Target, an Arm DNA-binding domain-containing protein from Gammaproteobacteria: MMLLTELGIRRAKPKSSVYSLKDGKELSLRIEPRGGKLWHFRFYWQGKQQRISLGNYPDVGLLQARQRRDDARTLIANGIN
Binder, the starting nanobody: QVQLQESGGGLVQAGGSLRLSCAASGRTDGILAMGWFRQAPGTEREFVAAIRLSDGRTYYADSVKGRFTISIDKAKNTVYLQMNSLKPEDTAVYYCAAIERRGATSLTLYWGQGTQVTVSS

In silico complex, binder last:
């Protein structure tokens, strides 16, 4: 299992196109060319991939993002078809 | 943007009742579901209850079924948690959350700041 670290996130540099770093359990950090770092959680619903925005790094740190991912999963399971 | 404001927390004796409110403001027409989570010191955040806005269907954690009721006033964009038969183990900070659809495959999660509930024996 390859999990992110705070150091690895801080060292991630923008590239010419958007890319993502994965943390497991469908949590990822999207790194935009202009430098934005955005937390996302992905899941499938009715055969289509859905994406939930969980906030921006560094305002939302790694531990907070993991908590928000778990909270989102629970709310989806119990509040959305 | 959606902003969530909780209220109604406080100190209550075991067996008592409290009603929490969570008012949603801003861009609220895309909200699909709202719910409550709680966290006691030294524990993981725990799901409490949720309501689906499309049909009003409700969901509860086993630990609160029969004692807590979630409801919504759509005109005020406010969700409520009626907490009855409170126990000391219900002591926690209660957080409101909402999921909003931003696009065909894009959702956003919002959180309130939390409200303290303390149940004394």
């Amino acid at each position: 299992m390859m999990l992110l670290t705070e150091l690895g996130i801080r060292r991630a540099k923008p590239k010419s196109s958007v890319y993502s770093l994965k943390d497991g359990k469908e949590l990822s950090l999207r790194i935009e060319p202009r430098g934005g770092k955005l937390w996302h959680f992905r899941f499938y619903w009715q055969g289509k991939q859905q994406r939930i925005s969980l906030g921006n790094y560094p305002d939302v740190g790694l531990l907070q993002a993991r908590q928000r991912r778990d909270d989102a999963r629970t709310l989806i399971a119990n509040g959305i078809n | 943007q959606v902003q969530l404001q909780e209220s109604g927390g406080g100190l209550v004796q075991a067996g008592g009742s409290l009603r929490l409110s969570c008012a949603a403001s801003g861009r609220t027409d895309g909200i699909l579901a709202m719910g409550w989570f709680r966290q006691a010191p030294g524990t993981e955040r725990e799901f409490v209850a949720a309501i689906r806005l499309s049909d009003g269907r409700t969901y509860y954690a086993d630990s609160v079924k029969g004692r807590f009721t979630i409801s919504i006033d759509k005109a005020k964009n406010t969700v409520y948690l009626q907490m009855n038969s409170l126990k000391p183990e219900d002591t926690a900070v209660y957080y409101c959350a909402a999921i909003e659809r931003r696009g065909a495959t894009s959702l956003t999660l919002y959180w309130g700041q939390g409200t303290q509930v303390t149940v004394s024996s």

The target sequence may be one domain of a longer protein. Residues are numbered sequentially along each chain as shown, not by an antibody scheme. Every structure here is a computer model, and every binding outcome is a prediction scored from such models, not a measurement.

The site on the target has two parts. One is a strand, K48 to L54, whose backbone is open to pairing. The other is a helical surface running from Q67 to G79, with D71, A72, T74 and L75 at its centre and the chain's end, I80 and N81, beside it. In the starting model, the binder's CDR3 lies along the strand: the backbones of T105, L107 and L109 hydrogen-bond to those of target R51 and S53. The binder's framework meets the helices, with R45 forming a salt bridge to target D71 while F37, F47 and W111 pack nearby. CDR1 and CDR2 reach toward the target's last residues.

The first candidate carries two mutations, L32→Q in CDR1 and T105→N in CDR3. L32 packs against target I80, while T105 offers only a backbone H-bond to target R51. The pair is predicted to strengthen binding, and it becomes the best design so far. Q32 still packs on I80, and N105 keeps the backbone bond while its side chain adds an H-bond and packing to target Q50. A polar amide facing another polar amide is a plausible source of the gain, though the two mutations aren't separated.

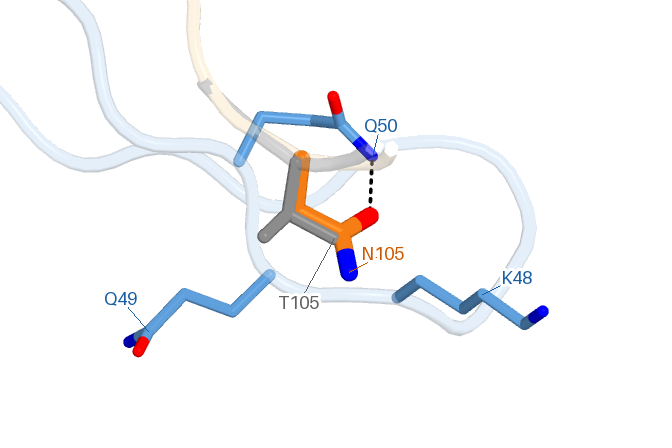
T105→N in CDR3, with target K48, Q49 and Q50; the old side chain is gray, the new one orange and the target's residues blue. Each close-up shows one of several predicted models, with close polar atoms joined by dashes; some don't hold up in repeat predictions, and the text doesn't count them.

The next candidate changes that same CDR3 position, N105→E, exchanging a neutral side chain that bonds to target Q50 for a longer, negatively charged one. In silico it underperforms the best design so far, which stays in place. The model doesn't settle on a position for E105, so its contacts can't be read. Charge and extra length probably suit neutral Q50 less well than asparagine does.

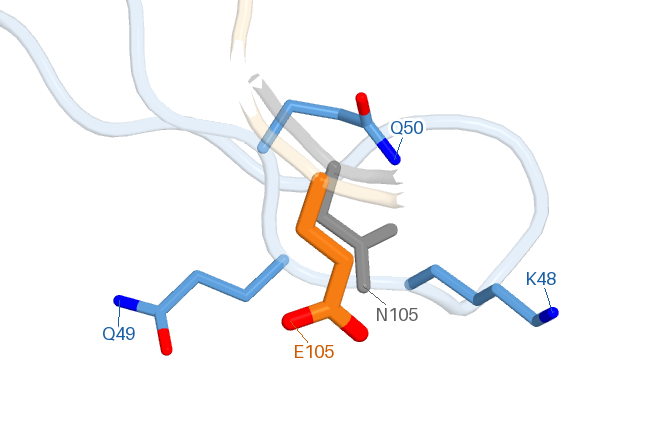
N105→E in CDR3, with target K48, Q49 and Q50.

T108→S, also in CDR3, trims a methyl group from a side chain that packs on target S53. The predicted binding is about the same, and the mutation isn't carried forward. S108 makes only light contact with target I52 and S53, while R45 picks up packing on target Q67. The lost methyl seems to have contributed little.

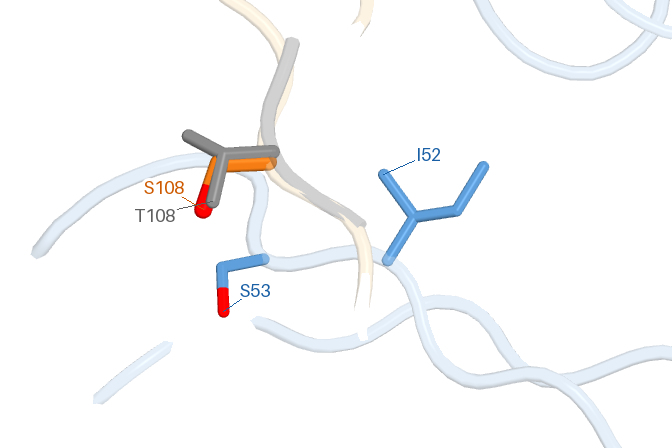
T108→S in CDR3, with target I52 and S53.

Now CDR2, with R52→Y. R52 lies over target G79 and I80, and its side chain hydrogen-bonds to the backbone of target N81. This single mutation is predicted to strengthen binding by a large margin, and it is carried forward. Y52 packs on target N78 and G79, and its side chain hydrogen-bonds to the backbones of L75 and G79. R57 also gains a bond to the G79 backbone, although Q32, A33 and F47 each lose a contact. A likely reason is that tyrosine joins a flat aromatic face to a polar hydroxyl, which suits a surface of small side chains and exposed backbone.

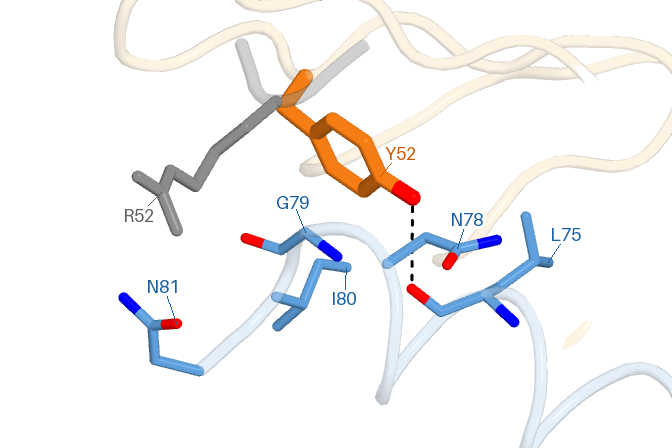
R52→Y in CDR2, with target L75, N78, G79, I80 and N81.

Three CDR3 mutations come together next: R101→K, N105→T and S106→T. R101 and N105 both hydrogen-bond to target Q50, and S106 lightly touches Q50 and R51. The candidate falls far behind the best design so far in the predictions and is dropped. K101 finds no steady partner, T105 keeps its packing and backbone bond but loses the side-chain bond to Q50, and T106 only grazes R51. Losing both side-chain bonds to Q50 may explain the drop, but the three mutations can't be told apart.

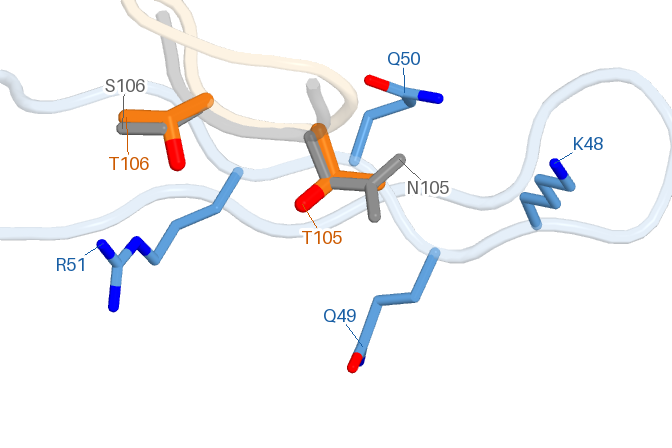
N105→T and S106→T in CDR3, with target K48, Q49, Q50 and R51.

Another candidate makes CDR3 greasier, with R101→L and T108→L. R101 bonds to target Q50, and T108 packs on target S53. Binding is predicted to weaken greatly, so the best design so far stands. Neither leucine is placed reliably in the model. Both mutations swap a side chain that can hydrogen-bond for one that can't, beside polar target residues, which is a reasonable suspicion rather than an explanation.

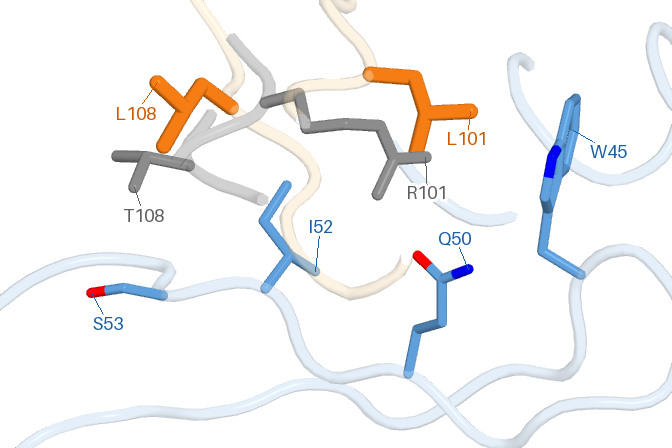
R101→L and T108→L in CDR3, with target W45, Q50, I52 and S53.

I99→P and R101→W follow, again in CDR3. I99 packs on target L75, and R101 still holds its bond to Q50. This candidate, too, underperforms by a wide margin in silico and goes no further. Neither new residue has a dependable position. Proline stiffens a backbone and tryptophan is far bulkier than most side chains, so the loop may no longer settle as before, but the contacts don't show which mutation matters more.

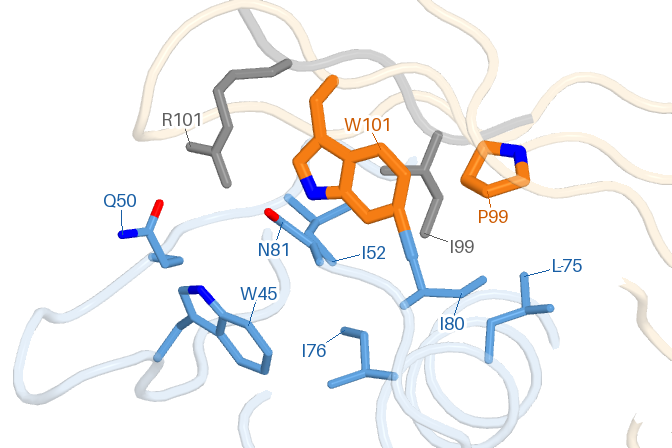
I99→P and R101→W in CDR3, with target W45, Q50, I52, L75, I76, I80 and N81.

The next candidate joins A33→V in CDR1 to S106→N and L107→F in CDR3. A33 has no steady contact, S106 lightly touches target Q50 and R51, and L107 packs on F43 and I52 while its backbone pairs with R51 and S53. Together they outperform the best design so far in silico and replace it. V33 now packs on target L75. F107 keeps both backbone partners and packs on Q50, I52 and I80, while N106 still only brushes R51. R101 shifts its bond from Q50 to the N81 backbone, and Y52 loses one bond, to the G79 backbone. Larger nonpolar side chains at 33 and 107 probably cover more of the target's nonpolar surface, though the trio is untested apart.

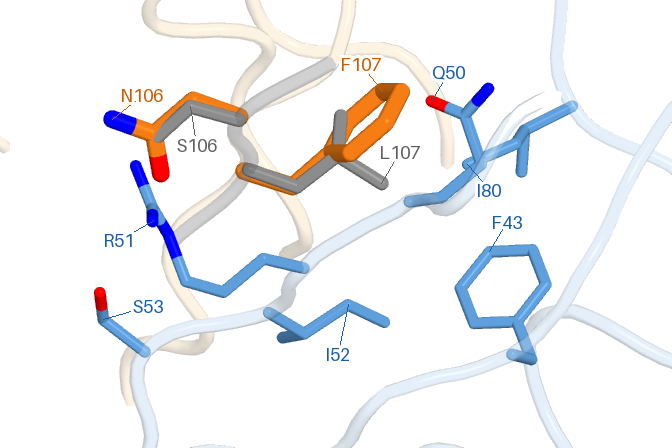
S106→N and L107→F in CDR3, with target F43, Q50, R51, I52, S53 and I80.

L109→W tests size near the end of CDR3. L109 packs on target L54 and R68, and its backbone bonds to that of S53. The mutation is predicted to weaken binding severely, and it is rejected. W109 has no trustworthy placement. The likeliest reading is that the space between strand and helix is too small for an indole ring.

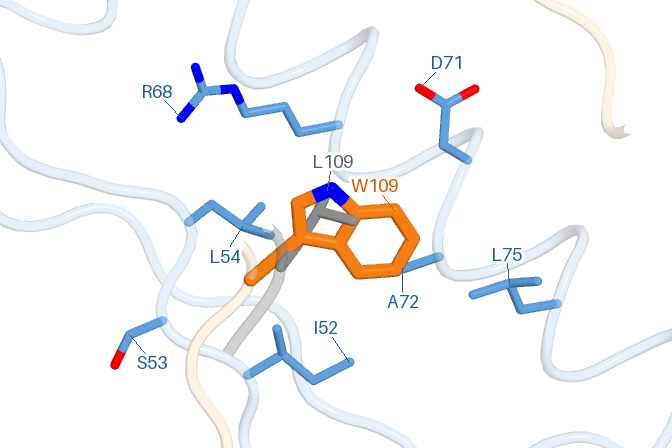
L109→W in CDR3, with target I52, S53, L54, R68, D71, A72 and L75.

S54→R in CDR2 is paired with T108→I in CDR3. S54 just reaches target N81, and T108 packs on S53. The predicted outcome is essentially level, so the best design so far is kept. R54 gains a bond to the N81 backbone, but R101 loses its own bond there, and I108 touches I52 and S53 only lightly. One bond seems simply to replace another.

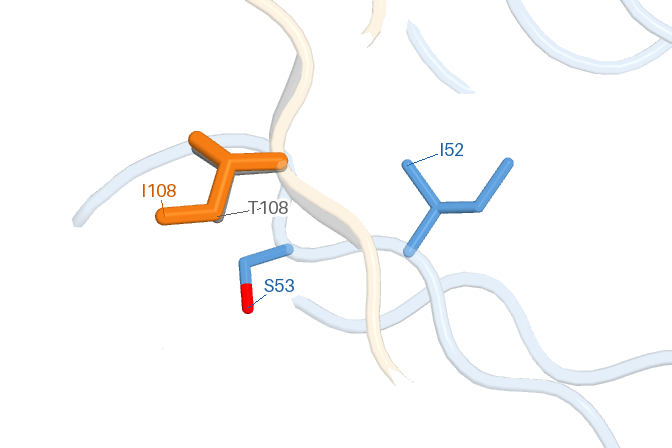
T108→I in CDR3, with target I52 and S53.

Three loops change at once in the next candidate: Q32→D in CDR1, Y52→R in CDR2 and N106→S in CDR3. Q32 packs on target I80, Y52 packs on N78 and G79 and bonds to the L75 backbone, and N106 grazes R51. The computed binding drops sharply, and nothing is carried forward. D32 has no steady contact, and R52 keeps just one bond, to the G79 backbone. S106 gains a bond to R51, and V33 and F47 gain packing, yet none of this compensates. Losing the tyrosine is a likely contributor, since arginine was also the weaker choice when position 52 changed alone.

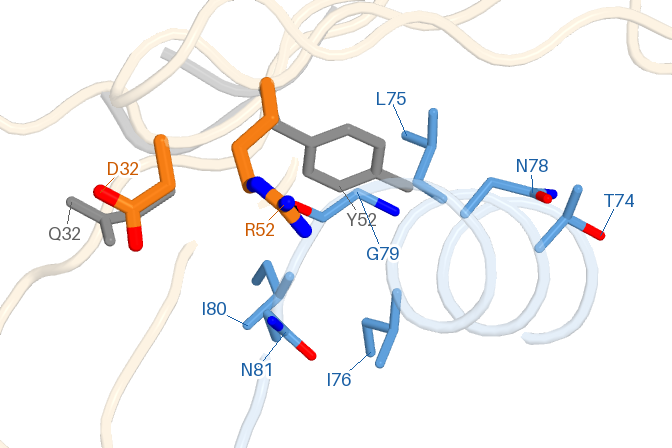
Q32→D in CDR1 and Y52→R in CDR2, with target T74, L75, I76, N78, G79, I80 and N81.

Y52→Q and F107→E replace two aromatic residues with polar ones. Y52 has the contacts just described, while F107 packs on target Q50, I52 and I80 and pairs by backbone with R51 and S53. The candidate is predicted to bind far more weakly, and the best design so far remains. Neither replacement is modelled with confidence. A charged glutamate is a poor match for nonpolar I52 and I80, but glutamine at 52 may be equally to blame.

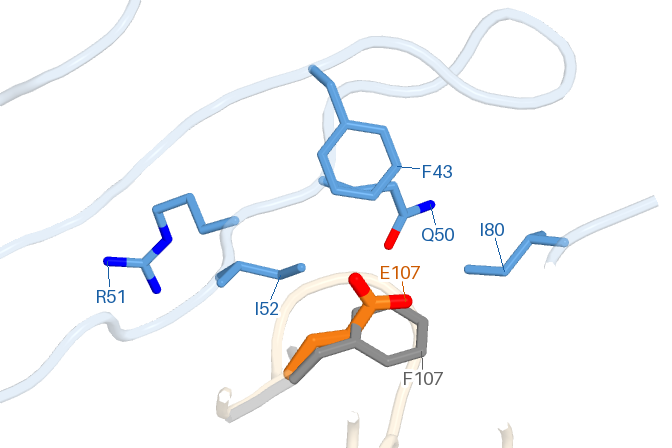
F107→E in CDR3, with target F43, Q50, R51, I52 and I80.

Two CDR3 side chains shrink or shift in R101→K and L109→A. R101 bonds to the backbone of target N81, and L109 packs on L54 and R68 while its backbone pairs with S53. The pair is predicted to strengthen binding and becomes the best design so far. K101 has no steady contact, and A109 keeps only the backbone bond. W111 gains an H-bond to target D71, while Q32 loses I80. On contacts alone the gain is hard to explain; a smaller side chain at 109 may ease crowding.

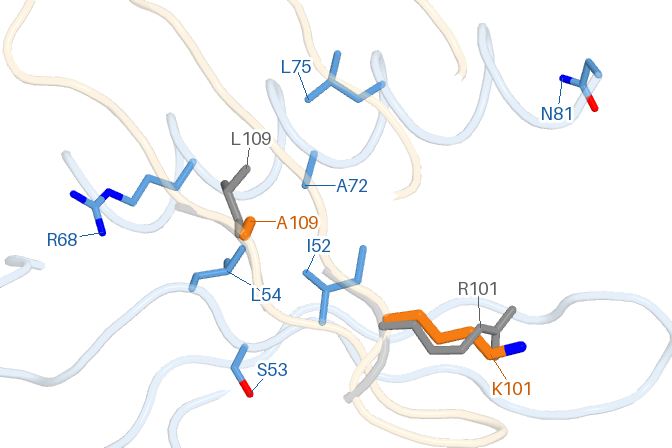
R101→K and L109→A in CDR3, with target I52, S53, L54, R68, A72, L75 and N81.

Y52→L in CDR2 comes with T108→S in CDR3. In the current model Y52 packs on target G79, and T108 packs on S53. The candidate underperforms in silico and is set aside. L52 still packs on G79, S108 touches I52 and S53 lightly, and V33 loses L75. Since T108→S alone made little difference in an earlier background, suspicion falls on leucine, which has neither the ring nor the hydroxyl of tyrosine.

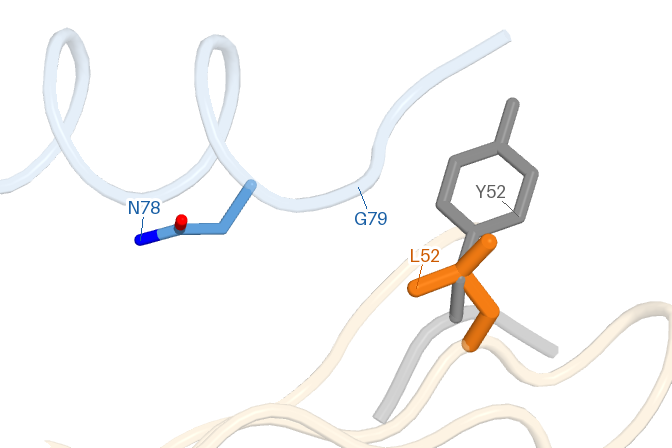
Y52→L in CDR2, with target N78 and G79.

V33→A, Y52→F and N105→P touch all three CDRs. V33 packs on target L75, Y52 on G79, and N105 on Q50, with a side-chain bond to Q50 and a backbone bond to R51. Predicted binding weakens greatly, and the best design so far holds. A33 loses L75, and P105 loses the side-chain bond but keeps its other contacts. F52 even gains packing on N78. The lost contacts at 33 and 105 fit the result, but no single mutation can be blamed.

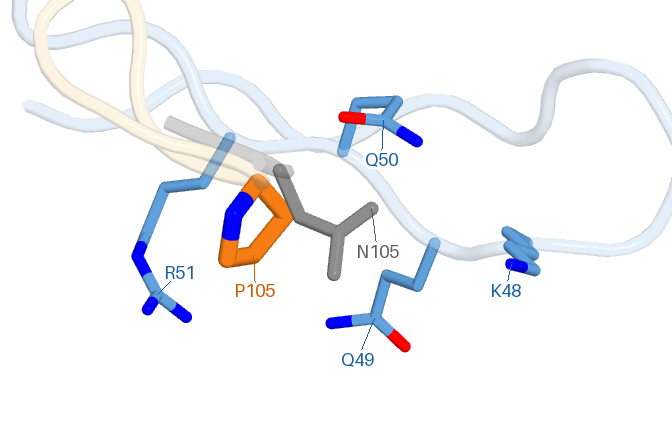
N105→P in CDR3, with target K48, Q49, Q50 and R51.

V33→Y in CDR1 and A50→Y in CDR2 add two aromatic rings side by side. V33 packs on target L75, which A50 scarcely reaches. This candidate lands far below the best design so far in the predictions and is discarded. Y50 gains packing on L75 and N78 and bonds to the backbones of N78 and G79, but Y33 moves to G79 and Y52 loses its packing there. New contacts clearly don't guarantee a gain; crowding is one possible reason.

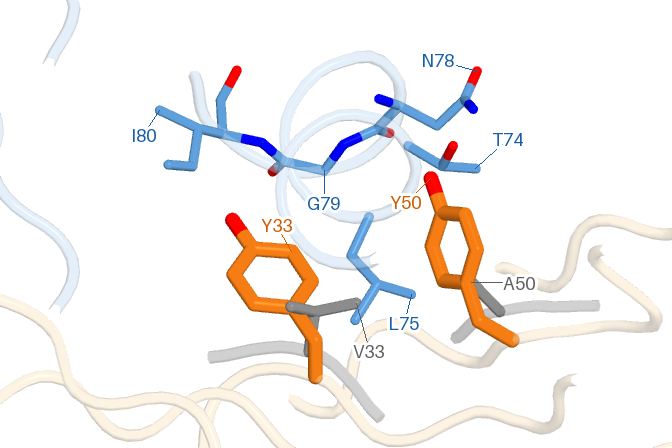
V33→Y in CDR1 and A50→Y in CDR2, with target T74, L75, N78, G79 and I80.

Y59→R, at the edge of CDR2, replaces a residue that packs on target N78 and bonds to its backbone. The change is predicted to be nearly neutral, and it isn't adopted. R59 keeps the packing but loses the bond, while Q32 regains I80 and R45 packs on D71. These small gains may offset the loss.

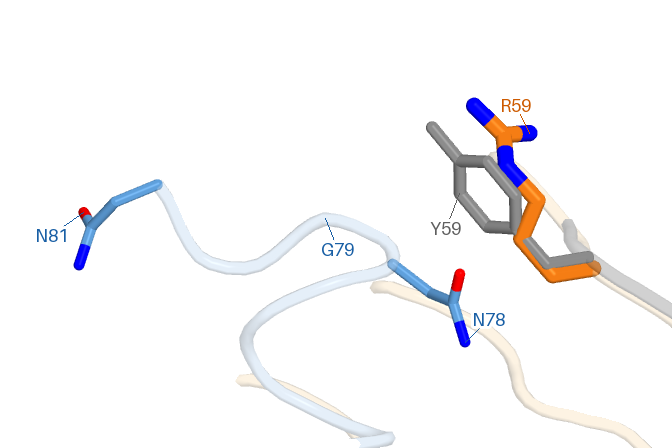
Y59→R in CDR2, with target N78, G79 and N81.

R57→G, Y59→H and I99→Y form the next candidate. R57 bonds to the backbone of target G79, Y59 has the N78 contacts just described, and I99 packs on A72 and L75. The combination performs far worse in silico, leaving the best design so far unchanged. G57 and H59 have no steady contact. Y99 adds I52 and a bond to the A72 backbone, but F37 loses T74 and W111 loses its packing on D71. The contacts lost around CDR2 and the framework seem to outweigh those gained at 99.

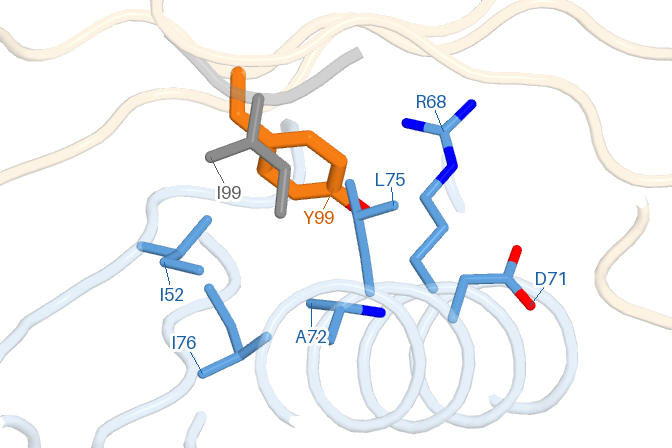
I99→Y in CDR3, with target I52, R68, D71, A72, L75 and I76.

G35→A in CDR1 accompanies F107→V in CDR3. G35 has no steady contact; F107 packs on target Q50 and I52 and pairs by backbone with R51 and S53. Binding is predicted to be much weaker, and neither mutation is kept. A35 now touches L75, but V33 no longer does, and F37 loses T74. V107 keeps I52 and the S53 backbone bond but loses Q50 and R51, and N105 loses its side-chain bond to Q50. The smaller side chain at 107 covers less surface, although G35→A may share the blame.

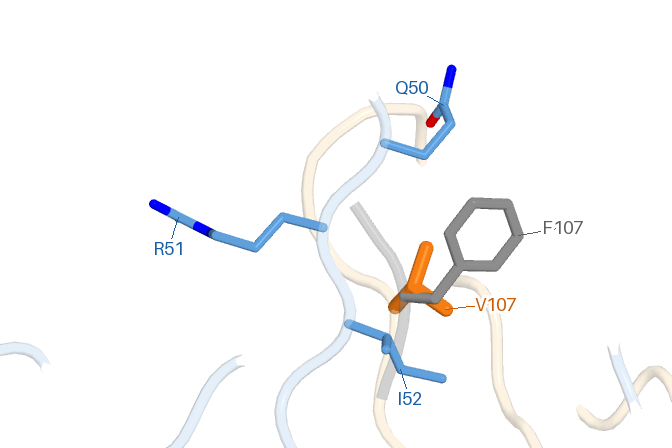
F107→V in CDR3, with target Q50, R51 and I52.

The overall best is therefore the candidate that brought in R101→K and L109→A. It carries eight mutations from the start: L32→Q, A33→V, R52→Y, R101→K, T105→N, S106→N, L107→F and L109→A. It is predicted to bind far better than the starting design, with a confidently modelled interface.

Best design: QVQLQESGGGLVQAGGSLRLSCAASGRTDGIQVMGWFRQAPGTEREFVAAIYLSDGRTYYADSVKGRFTISIDKAKNTVYLQMNSLKPEDTAVYYCAAIEKRGANNFTAYWGQGTQVTVSS

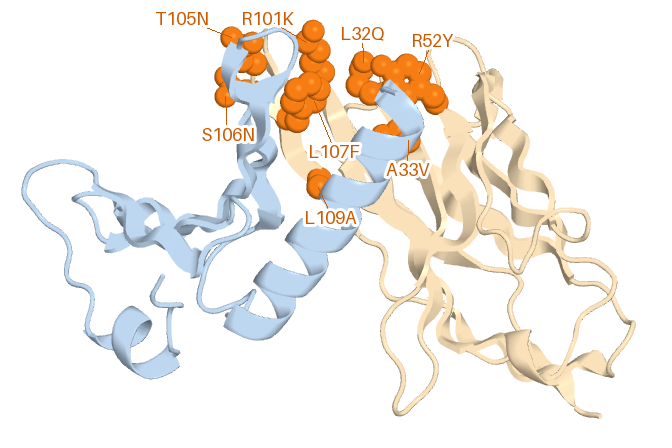
The whole final complex, with the target pale blue, the binder pale orange and the side chains that differ from the start shown as orange spheres.

What does this target want from a binder? The predictions favor a CDR3 that pairs its backbone with the target strand at R51 and S53, through positions 105, 107 and 109, with side chains chosen to fit around that pairing. At 105, asparagine is the best supported choice: its side chain bonds to Q50, and glutamate alone is predicted to be worse. At 107, a large nonpolar ring over I52 looks favorable, while valine and glutamate appear only in losing pairs. At 109, small is safer: tryptophan alone is strongly disfavored, and alanine sits in a winning pair. Position 108 tolerates serine, and isoleucine did no harm in a pair.

CDR2 gives the clearest lesson. Tyrosine at 52, against N78 and G79, is strongly favored over arginine, and every candidate that replaced it is predicted to be worse, although always alongside other mutations. Position 59 is more forgiving, since arginine there is nearly neutral. In CDR1, valine at 33 can reach L75, and the candidates with alanine or tyrosine there did poorly, again in company.

The framework helps as well: R45 and W111 meet D71, while F37 and F47 pack around T74, so mutations that disturb them deserve caution. Position 101 remains unsettled, because lysine appears in both a losing and a winning combination. Above all, the predictions advise against bulk in tight places, charge over nonpolar patches, and counting new contacts without asking which old ones they displace.